# Shaping a nanobody interface against a DUF2849 protein

The target is a DUF2849 domain-containing protein from Alphaproteobacteria.

Target sequence: MAKKLKGDFFYLTANDLKTGSVVYYCNKKWSRQLSQAIKISREELDKYEKIAENYERNCHIISHFFVELDEIGNIRKIRDKIRQTGITFKL

Starting nanobody, numbered sequentially along the chain: QLQLVESGGGLVQAGGSLRLSCTASGSTTAMGWFRQGPGKEREFVAVINIRRGRTYYVDSVKGRFTISRDNAKNTLYLQMNSLKSEDTAVYYCAAFLPLYDRPEVYWGKGTRVTVSS

Folding the sequences together gives this model.
């Protein structure tokens, strides 16, 4: 499963541990706004995996994973698009 | 709609042990325990990242509490040892969001733990 990421670019997402909200990693902080998410290259995945693990260890976020992007930067999987739209909560 | 059912709370003497259980009706990406003591806000206790099998604890319970999960029964446990009066609280099971469910966090109804001196 972990080695089956498709594409060249990704967003890093997780749940905020305090509120449960879906958040995306942006420059040294987490945002509920997808527009603030940094685009992570395939070569950077190991770096950001370690960053996410540290935030989990410090009890800031939980359940992190990478969202696959297509060649023009759109979210690839329909399930991940639903996560971004806030179908699960009204924000 | 995910449902969470907690059990295992009760009255116990300080130094004693209790094991809390929480059964989930569906899949989740992480589960955890929160607690609310008298006159206090709800606070984080322990969480498990189900996908990665990693566990995390608030500092005040490290070494005394152990979170675990039985995947076959879809059941989360909290083993609480060396209980102290400050552990007295209602303990809530929490399940963190699948991508397309309405709430990002589901909460159980809670189970009361009372630690007597």
């Amino acid at each position: 499963m972990a080695k089956k990421l498709k594409g060249d670019f990704f967003y890093l997402t997780a749940n905020d541990l305090k509120t449960g909200s879906v958040v995306y990693y942006c420059n040294k902080k987490w945002s509920r706004q997808l527009s603030q998410a940094i685009k992570i290259s395939r070569e950077e995945l190991d770096k950001y995996e370690k960053i996410a693990e540290n935030y989990e260890r410090n009890c800031h976020i939980i359940s992190h994973f990478f969202v696959e992007l297509d060649e023009i930067g759109n979210i690839r999987k329909i399930r991940d698009k639903i996560r971004q739209t806030g179908i699960t909560f009204k924000l | 709609q995910l449902q969470l059912v907690e059990s295992g709370g009760g009255l116990v003497q300080a130094g004693g042990s209790l094991r809390l259980s929480c059964t989930a009706s569906g899949s989740t990406t992480a589960m955890g325990w929160f607690r609310q003591g008298p006159g206090k806000e709800r606070e984080f206790v322990a969480v498990i990242n189900i996908r990665r099998g990693r566990t995390y604890y608030v500092d005040s319970v490290k070494g005394r509490f152990t979170i675990s999960r039985d995947n076959a029964k879809n059941t989360l446990y909290l083993q609480m040892n060396s209980l102290k009066s400050e552990d007295t609280a209602v303990y809530y099971c929490a399940a963190f969001l699948p991508l397309y469910d309405r709430p990002e966090v589901y909460w159980g109804k809670g189970t009361r733990v009372t630690v007597s001196s």

All structures and binding outcomes here are in silico predictions, drawn from a model of the interface rather than from measurement.

## The binding loops

The first mutant changes binder Thr28 to Ser and Arg51 to Leu. Thr28 has no stable contact, while Arg51 grazes target His64 and Phe65. The substitutions are predicted to enhance affinity, and the mutant becomes the reference, the design on which new mutants are built and judged until one improves on it. Neither new residue holds a contact with the target, so the contacts do not explain the gain.

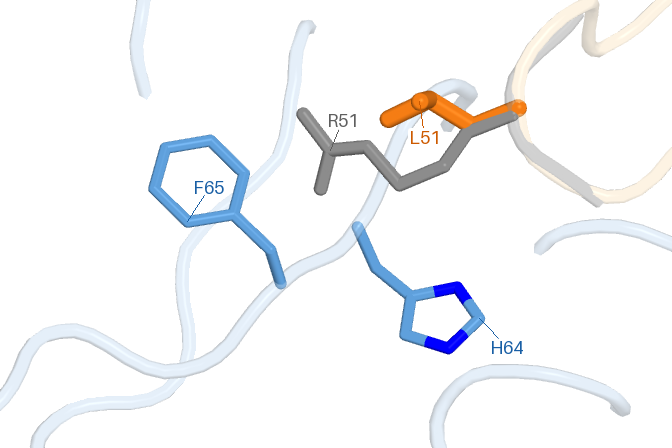
Binder Arg51 to Leu beside target His64 and Phe65, with the old side chain gray, the new one orange and target residues blue. Each close-up shows one of several predicted models, with close polar atoms joined by dashes; the discussion ignores those that don't recur across predictions.

Mutant 2 changes Thr29 to Asn, Phe96 to Asn and Pro103 to Trp. Thr29 hydrogen-bonds to target Ser63, Phe96 rests on target Leu17, Gly20 and Ile62, and Pro103 has no regular partner. The prediction is a much worse binder. It cannot be placed reliably on the target. Losing the nonpolar ring at 96 is one plausible cause.

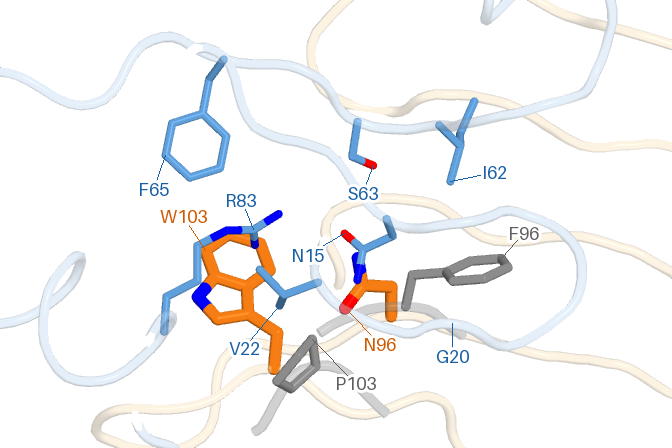
Phe96 to Asn and Pro103 to Trp, overlaid on the reference pose near target Asn15, Gly20 and Ile62.

Mutant 3 changes Tyr100 to Asp and Arg102 to Met. Tyr100 lies against target Arg79 and hydrogen-bonds to it, while Arg102 contacts target Ile87. The pair is computed to be affinity-reducing. Asp100 still touches Arg79 without the hydrogen bond, and Met102 meets target Ile82. The binder shifts, losing among other contacts the hydrogen bond from its Tyr56 to target Glu56, so part of the cost may arise away from the substitutions.

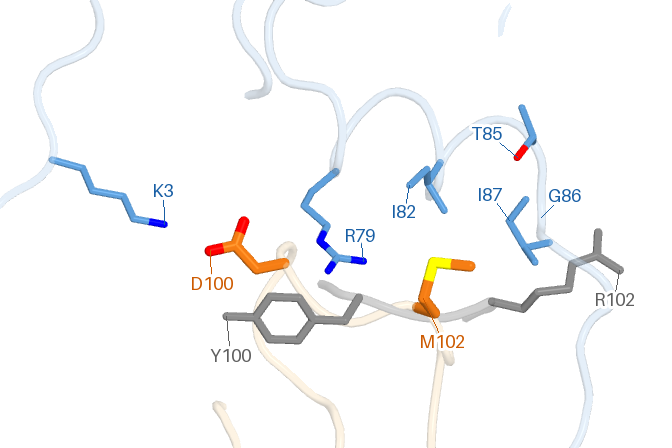
Tyr100 to Asp and Arg102 to Met, with target Arg79, Ile82 and Ile87.

## The framework face and neighbouring loops

Mutant 4 changes Thr29 to Ile, Tyr56 to Arg and Phe96 to Met. Thr29 and Phe96 have the contacts described above, while Tyr56 bonds to target Glu56 and lies across target Glu56, Arg57 and Ile62. These substitutions sharply reduce predicted affinity. No dependable bound structure emerges. Two aromatic rings leave Ile62 at once, and the new arginine may be repelled by target Arg57.

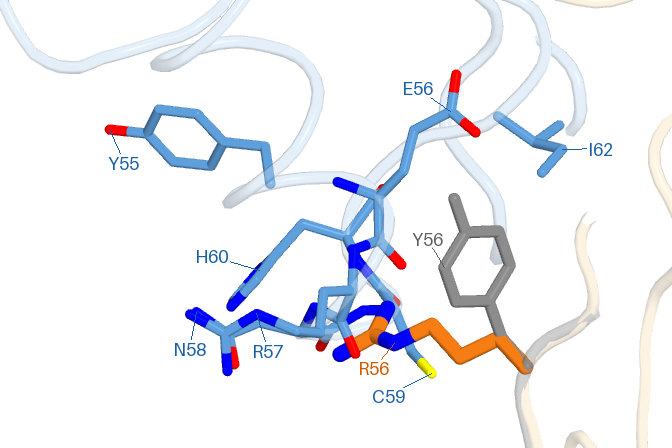
Tyr56 to Arg, overlaid on the reference pose near target Glu56, Arg57 and Ile62.

Mutant 5 changes Tyr56 to Asn and Phe96 to Gln, replacing only the two rings that meet target Ile62. The expected result is a far worse binder. Its position on the target is uncertain. Amides can form hydrogen bonds but offer little nonpolar surface, which suggests that at least one ring supplies important packing.

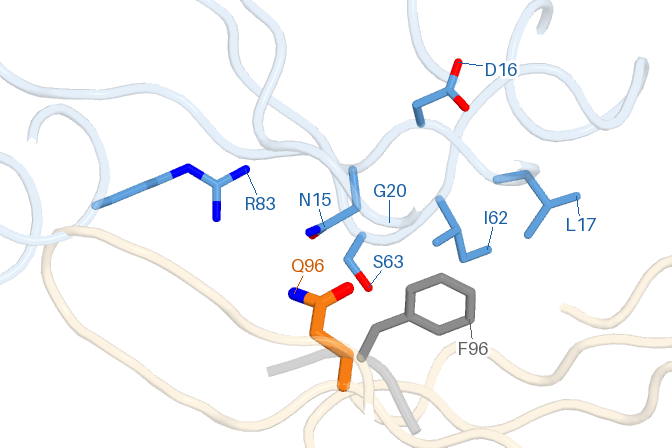
Phe96 to Gln, overlaid on the reference pose near target Leu17, Gly20 and Ile62.

Mutant 6 changes Val47 to Phe and Pro103 to Lys. Val47 sits against target Leu17 and Ile62, whereas Pro103 makes no lasting contact. The model marks the pair as strongly affinity-reducing. It finds no convincing pose. Phenylalanine keeps the hydrophobic character of valine but may be too large for this site, although the lysine could also contribute.

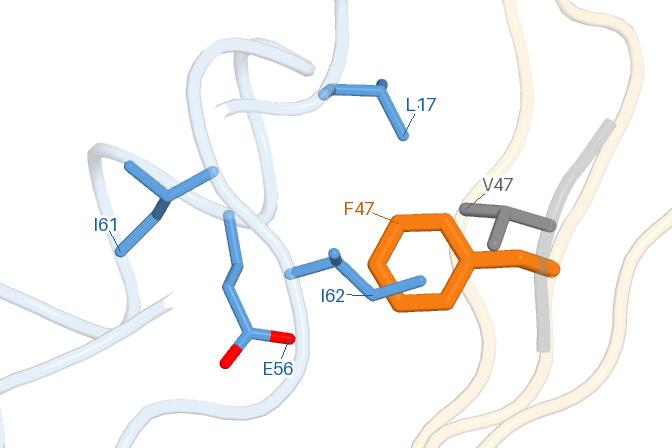
Val47 to Phe, with target Leu17, Glu56, Ile61 and Ile62.

Mutant 7 changes Thr29 to Asp, Arg52 to Ser and Leu99 to Asp. Thr29 bonds to target Ser63, and Leu99 brushes target Arg79. Arg52 forms a salt bridge with target Glu49 and hydrogen bonds with target His64. The substitutions are predicted to reduce affinity greatly. With no trustworthy complex, the cause stays open, but two new carboxylates could be costly to withdraw from water.

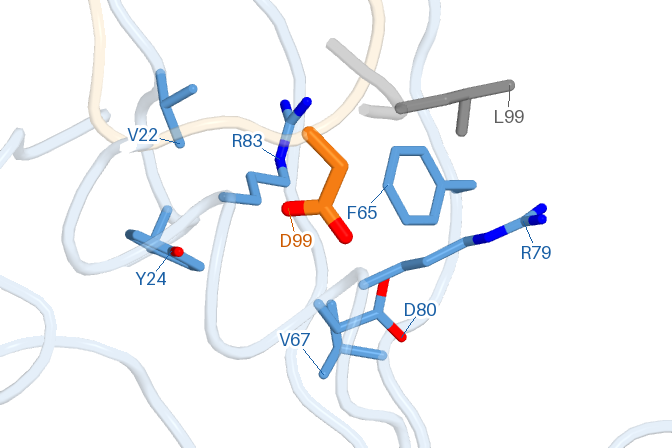
Leu99 to Asp, overlaid on the reference pose near target Phe65, Arg79 and Asp80.

Mutant 8 changes Val47 to Gln, Pro98 to Arg and Asp101 to Ala. Val47 contacts target Leu17 and Ile62, Pro98 makes a backbone hydrogen bond to target Arg83, and Asp101 skims target Ile87. The computed outcome is a much worse binder. Its binding mode is unresolved. Glutamine, like phenylalanine, is larger than valine, consistent with limited room at 47, though neither mutant isolates that position.

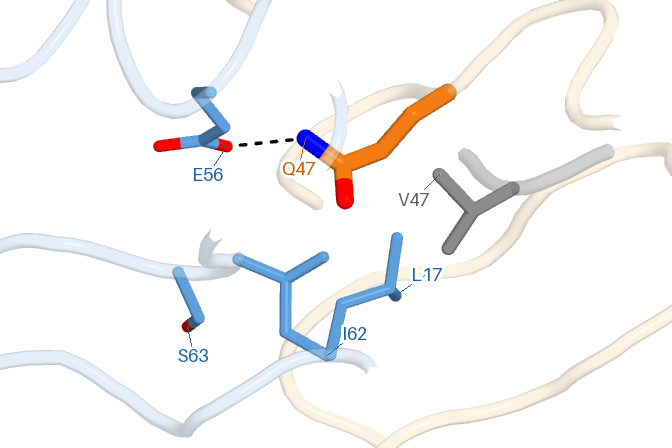
Val47 to Gln, with target Leu17, Glu56, Ile62 and Ser63.

Mutant 9 changes Arg54 to Asp and Tyr56 to Trp. Arg54 only just reaches target Glu53, while Tyr56 engages target Glu56, Arg57 and Ile62. In prediction, the pair is strongly affinity-reducing. No reliable pose is found. Tryptophan is bulkier and lacks tyrosine's hydroxyl, so aromatic character alone may not suffice, but the charge reversal at 54 could matter too.

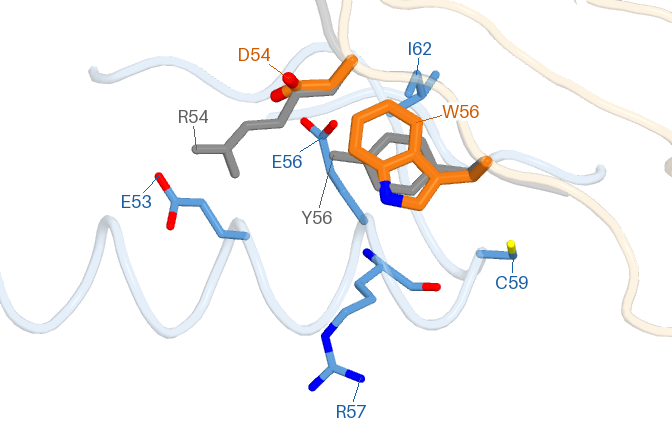
Tyr56 to Trp and Arg54 to Asp, overlaid on the reference pose near target Glu53, Glu56 and Arg57.

## The long third loop

Mutant 10 changes Leu99 to Glu and Tyr100 to Glu. Both original residues meet target Arg79, Leu99 lightly and Tyr100 through packing and a hydrogen bond. The substitutions reduce modelled affinity. The new contacts cannot be assigned with confidence. As with Asp100, a negative charge near arginine apparently fails to repay what is removed.

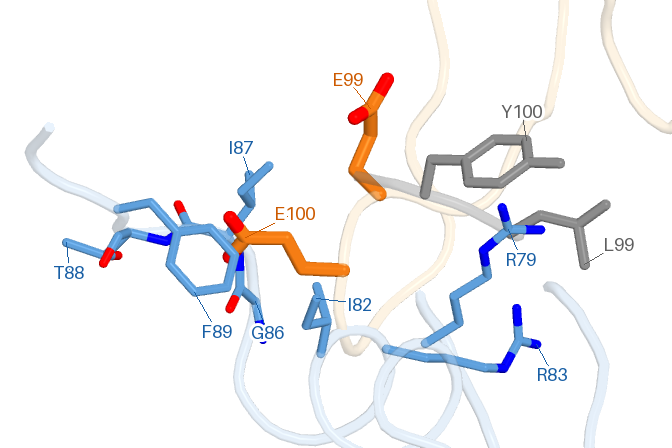
Leu99 to Glu and Tyr100 to Glu, overlaid on the reference pose near target Arg79, Ile82 and Arg83.

Mutant 11 changes Glu104 to Tyr and Val105 to Ala. Glu104 grazes target Gly20, and Val105 rests against it. The prediction is a far worse binder. No clear bound arrangement results, and these modest original contacts do not explain so large a loss.

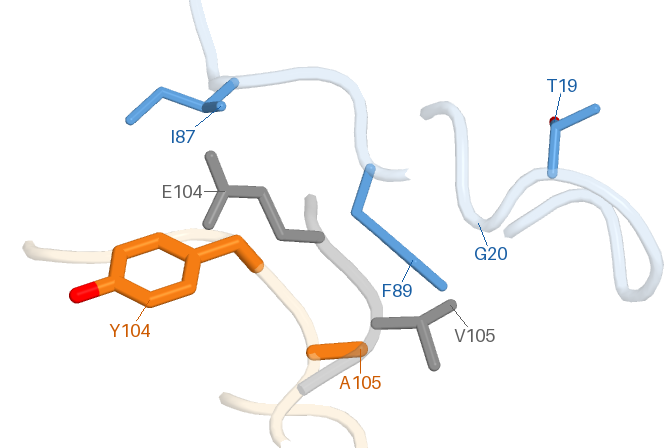
Glu104 to Tyr and Val105 to Ala, with target Thr19, Gly20, Ile87 and Phe89.

Mutant 12 changes Asp101 to Tyr and Val105 to Ala. Asp101 lightly touches target Ile87, and Val105 contacts target Gly20. The pair is computed to be strongly affinity-enhancing, and this mutant becomes the reference. Tyr101 lies against target Phe89 and Leu91, while Ala105 retains Gly20. The pose shifts, bringing binder Thr29 and Leu51 onto target Ile87 and giving binder Leu97 a backbone hydrogen bond to target Asn15, at the cost of a bond from Thr29 to target Ser63.

Exchanging a charge for a ring beside nonpolar residues plausibly drives the gain. Since mutants 11 and 12 share Ala105, their difference lies at positions 101 and 104.

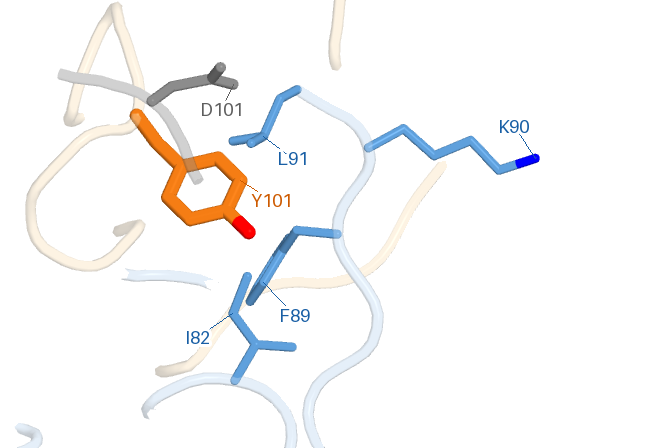
Asp101 to Tyr near target Phe89 and Leu91, with the previous binder overlaid on the new pose.

Mutant 13 changes Phe96 to His and Glu104 to Trp. Phe96 now covers target Asn15, Leu17, Thr19, Gly20 and Ile62. Glu104 contacts target Ser21 and Val22, hydrogen-bonding to the latter's backbone. The substitutions are expected to reduce affinity severely. The model cannot settle on a pose. Histidine may be too polar for the patch beneath 96, and tryptophan cannot accept a hydrogen bond as glutamate does.

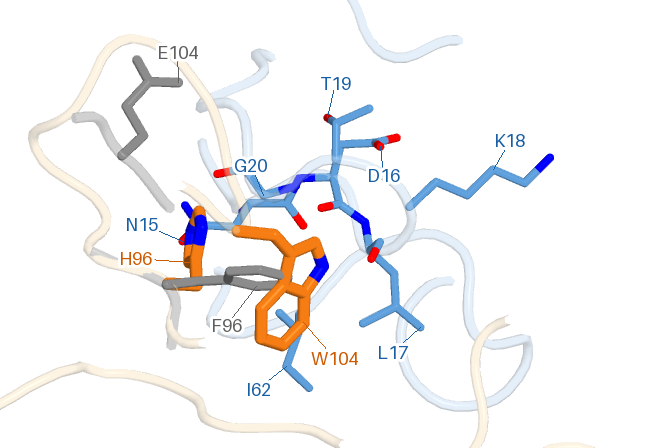
Phe96 to His and Glu104 to Trp, overlaid on the reference pose near target Asn15, Leu17 and Gly20.

Mutant 14 changes Phe96 to Tyr and Leu99 to Val. Phe96 occupies the same patch, and Leu99 now nestles among target Thr13, Val22, Phe65 and Ile78. The modelled result is a worse binder. Tyr96 keeps most of the ring's contacts and adds a hydrogen bond to the backbone of target Leu17. However, the pose shifts, Val99 moves to target Ile82 and Arg83, and binder Pro98 leaves target Phe65. The lost packing may outweigh the new bonding.

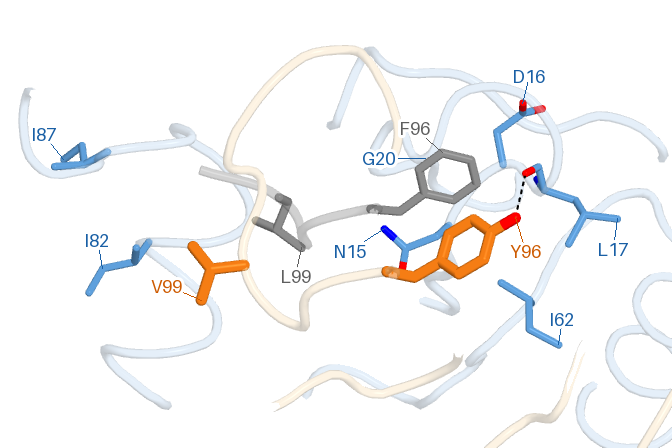
Phe96 to Tyr and Leu99 to Val, with target Leu17, Ile62 and Ile82.

Mutant 15 changes Leu99 to Tyr, Tyr100 to Trp and Glu104 to Trp. Leu99 and Glu104 both adjoin target Val22, while Tyr100 lies on target Ile75 and Ile78. The prediction classes this set as strongly affinity-reducing. No credible complex is obtained. All three side chains grow, making crowding a reasonable explanation.

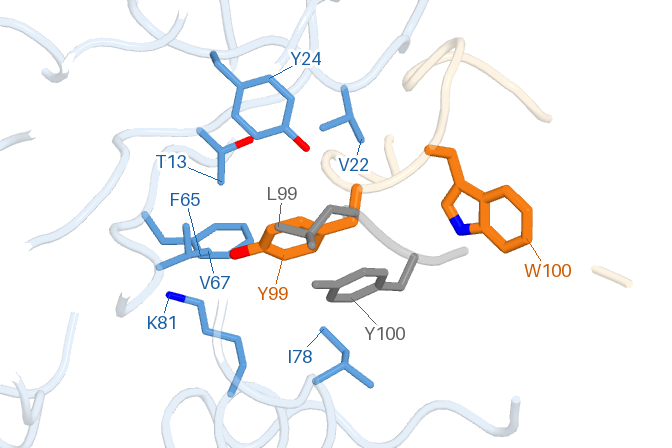
Leu99 to Tyr and Tyr100 to Trp, overlaid on the reference pose near target Val22, Phe65 and Ile78.

## The second and third loops

Mutant 16 changes Arg52 to His, Leu97 to Val and Arg102 to Gly. Arg52 bonds to target Glu49 and His64, Leu97 contacts target Asn15 and Phe89, and Arg102 has no consistent partner. The substitutions enhance predicted affinity, and the mutant becomes the reference. His52 and Val97 make no stable contacts, and Gly102 only brushes target Thr13, Val22, Phe65 and Val67.

The binder shifts, however: Thr29 regains its hydrogen bond to target Ser63, Tyr56 reaches target Cys59, and Tyr101 meets target Val22. Glycine may let the loop settle closer, although no single substitution can take the credit.

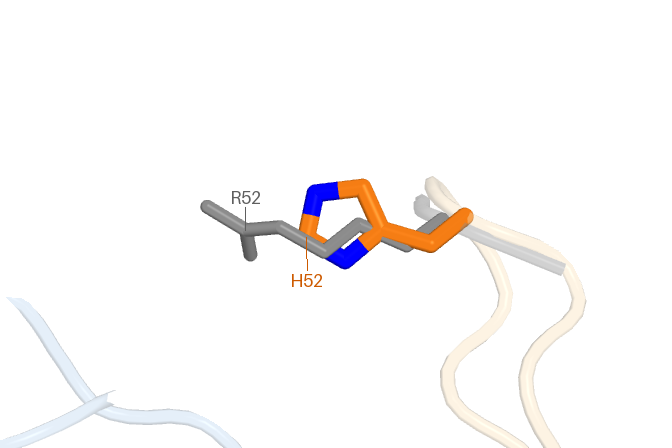
Arg52 to His, with the previous binder overlaid on the new pose and no target residue near enough to draw.

Mutant 17 changes Tyr101 to Phe and Gly102 to Tyr. Tyr101 rests on target Val22 and makes a backbone hydrogen bond to target Tyr24, while Gly102 skims the surface around target Phe65. The prediction is a much worse binder, so the reference stands. The mutant has no well-defined pose. A ring may not fit where glycine sits, though loss of the hydroxyl at 101 could also contribute.

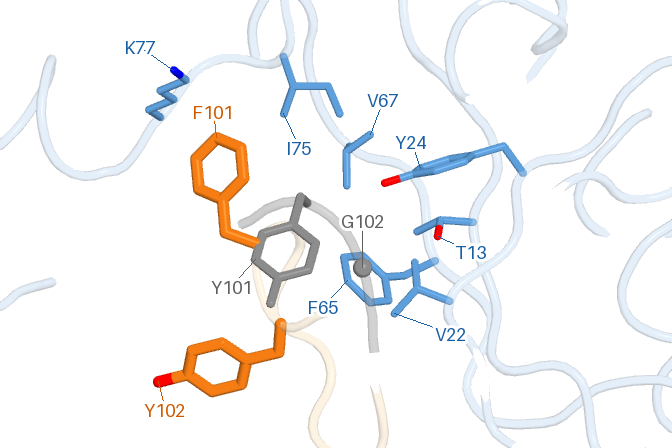
Tyr101 to Phe and Gly102 to Tyr, overlaid on the reference pose near target Val22, Tyr24 and Phe65.

## The whole interface

The best design is mutant 16, which has a confidently modelled interface and is predicted to bind far better than the starting nanobody. It carries Thr28 to Ser, Arg51 to Leu, Arg52 to His, Leu97 to Val, Asp101 to Tyr, Arg102 to Gly and Val105 to Ala.

Final sequence: QLQLVESGGGLVQAGGSLRLSCTASGSSTAMGWFRQGPGKEREFVAVINILHGRTYYVDSVKGRFTISRDNAKNTLYLQMNSLKSEDTAVYYCAAFVPLYYGPEAYWGKGTRVTVSS

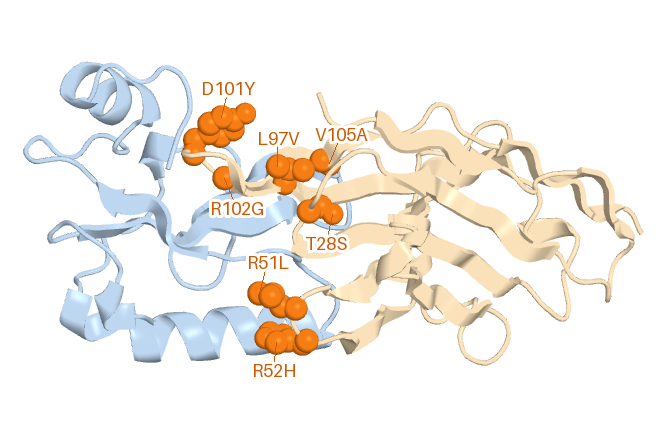
The final complex, with the target pale blue, the binder pale orange and side chains that differ from the start as orange spheres.

The predictions favor a nonpolar surface over target Leu17 and Ile62, supplied by binder Ala30, Phe34, Phe44, a compact Val47 and an aromatic Phe96. Beside it, binder Tyr56 combines packing with a hydrogen bond to target Glu56. Binder Asn49 also bonds to Glu56, and binder Thr29 to target Ser63.

In the third loop, they favor tyrosines followed by a small residue. Tyr100 lies on target Ile75 and Lys77, Tyr101 lies on target Val22, and glycine follows at 102. Binder Pro98 and Pro103 cover target Phe65, while Pro103 and Glu104 also meet target Val22. The salt bridge from binder position 52 appears dispensable.

The predictions disfavor replacing binder Thr29, Tyr56 or Phe96, enlarging Val47, placing acids at 99 or 100, and putting bulky rings at 102 or 104. Because every mutant combines substitutions, each of these preferences remains an inference.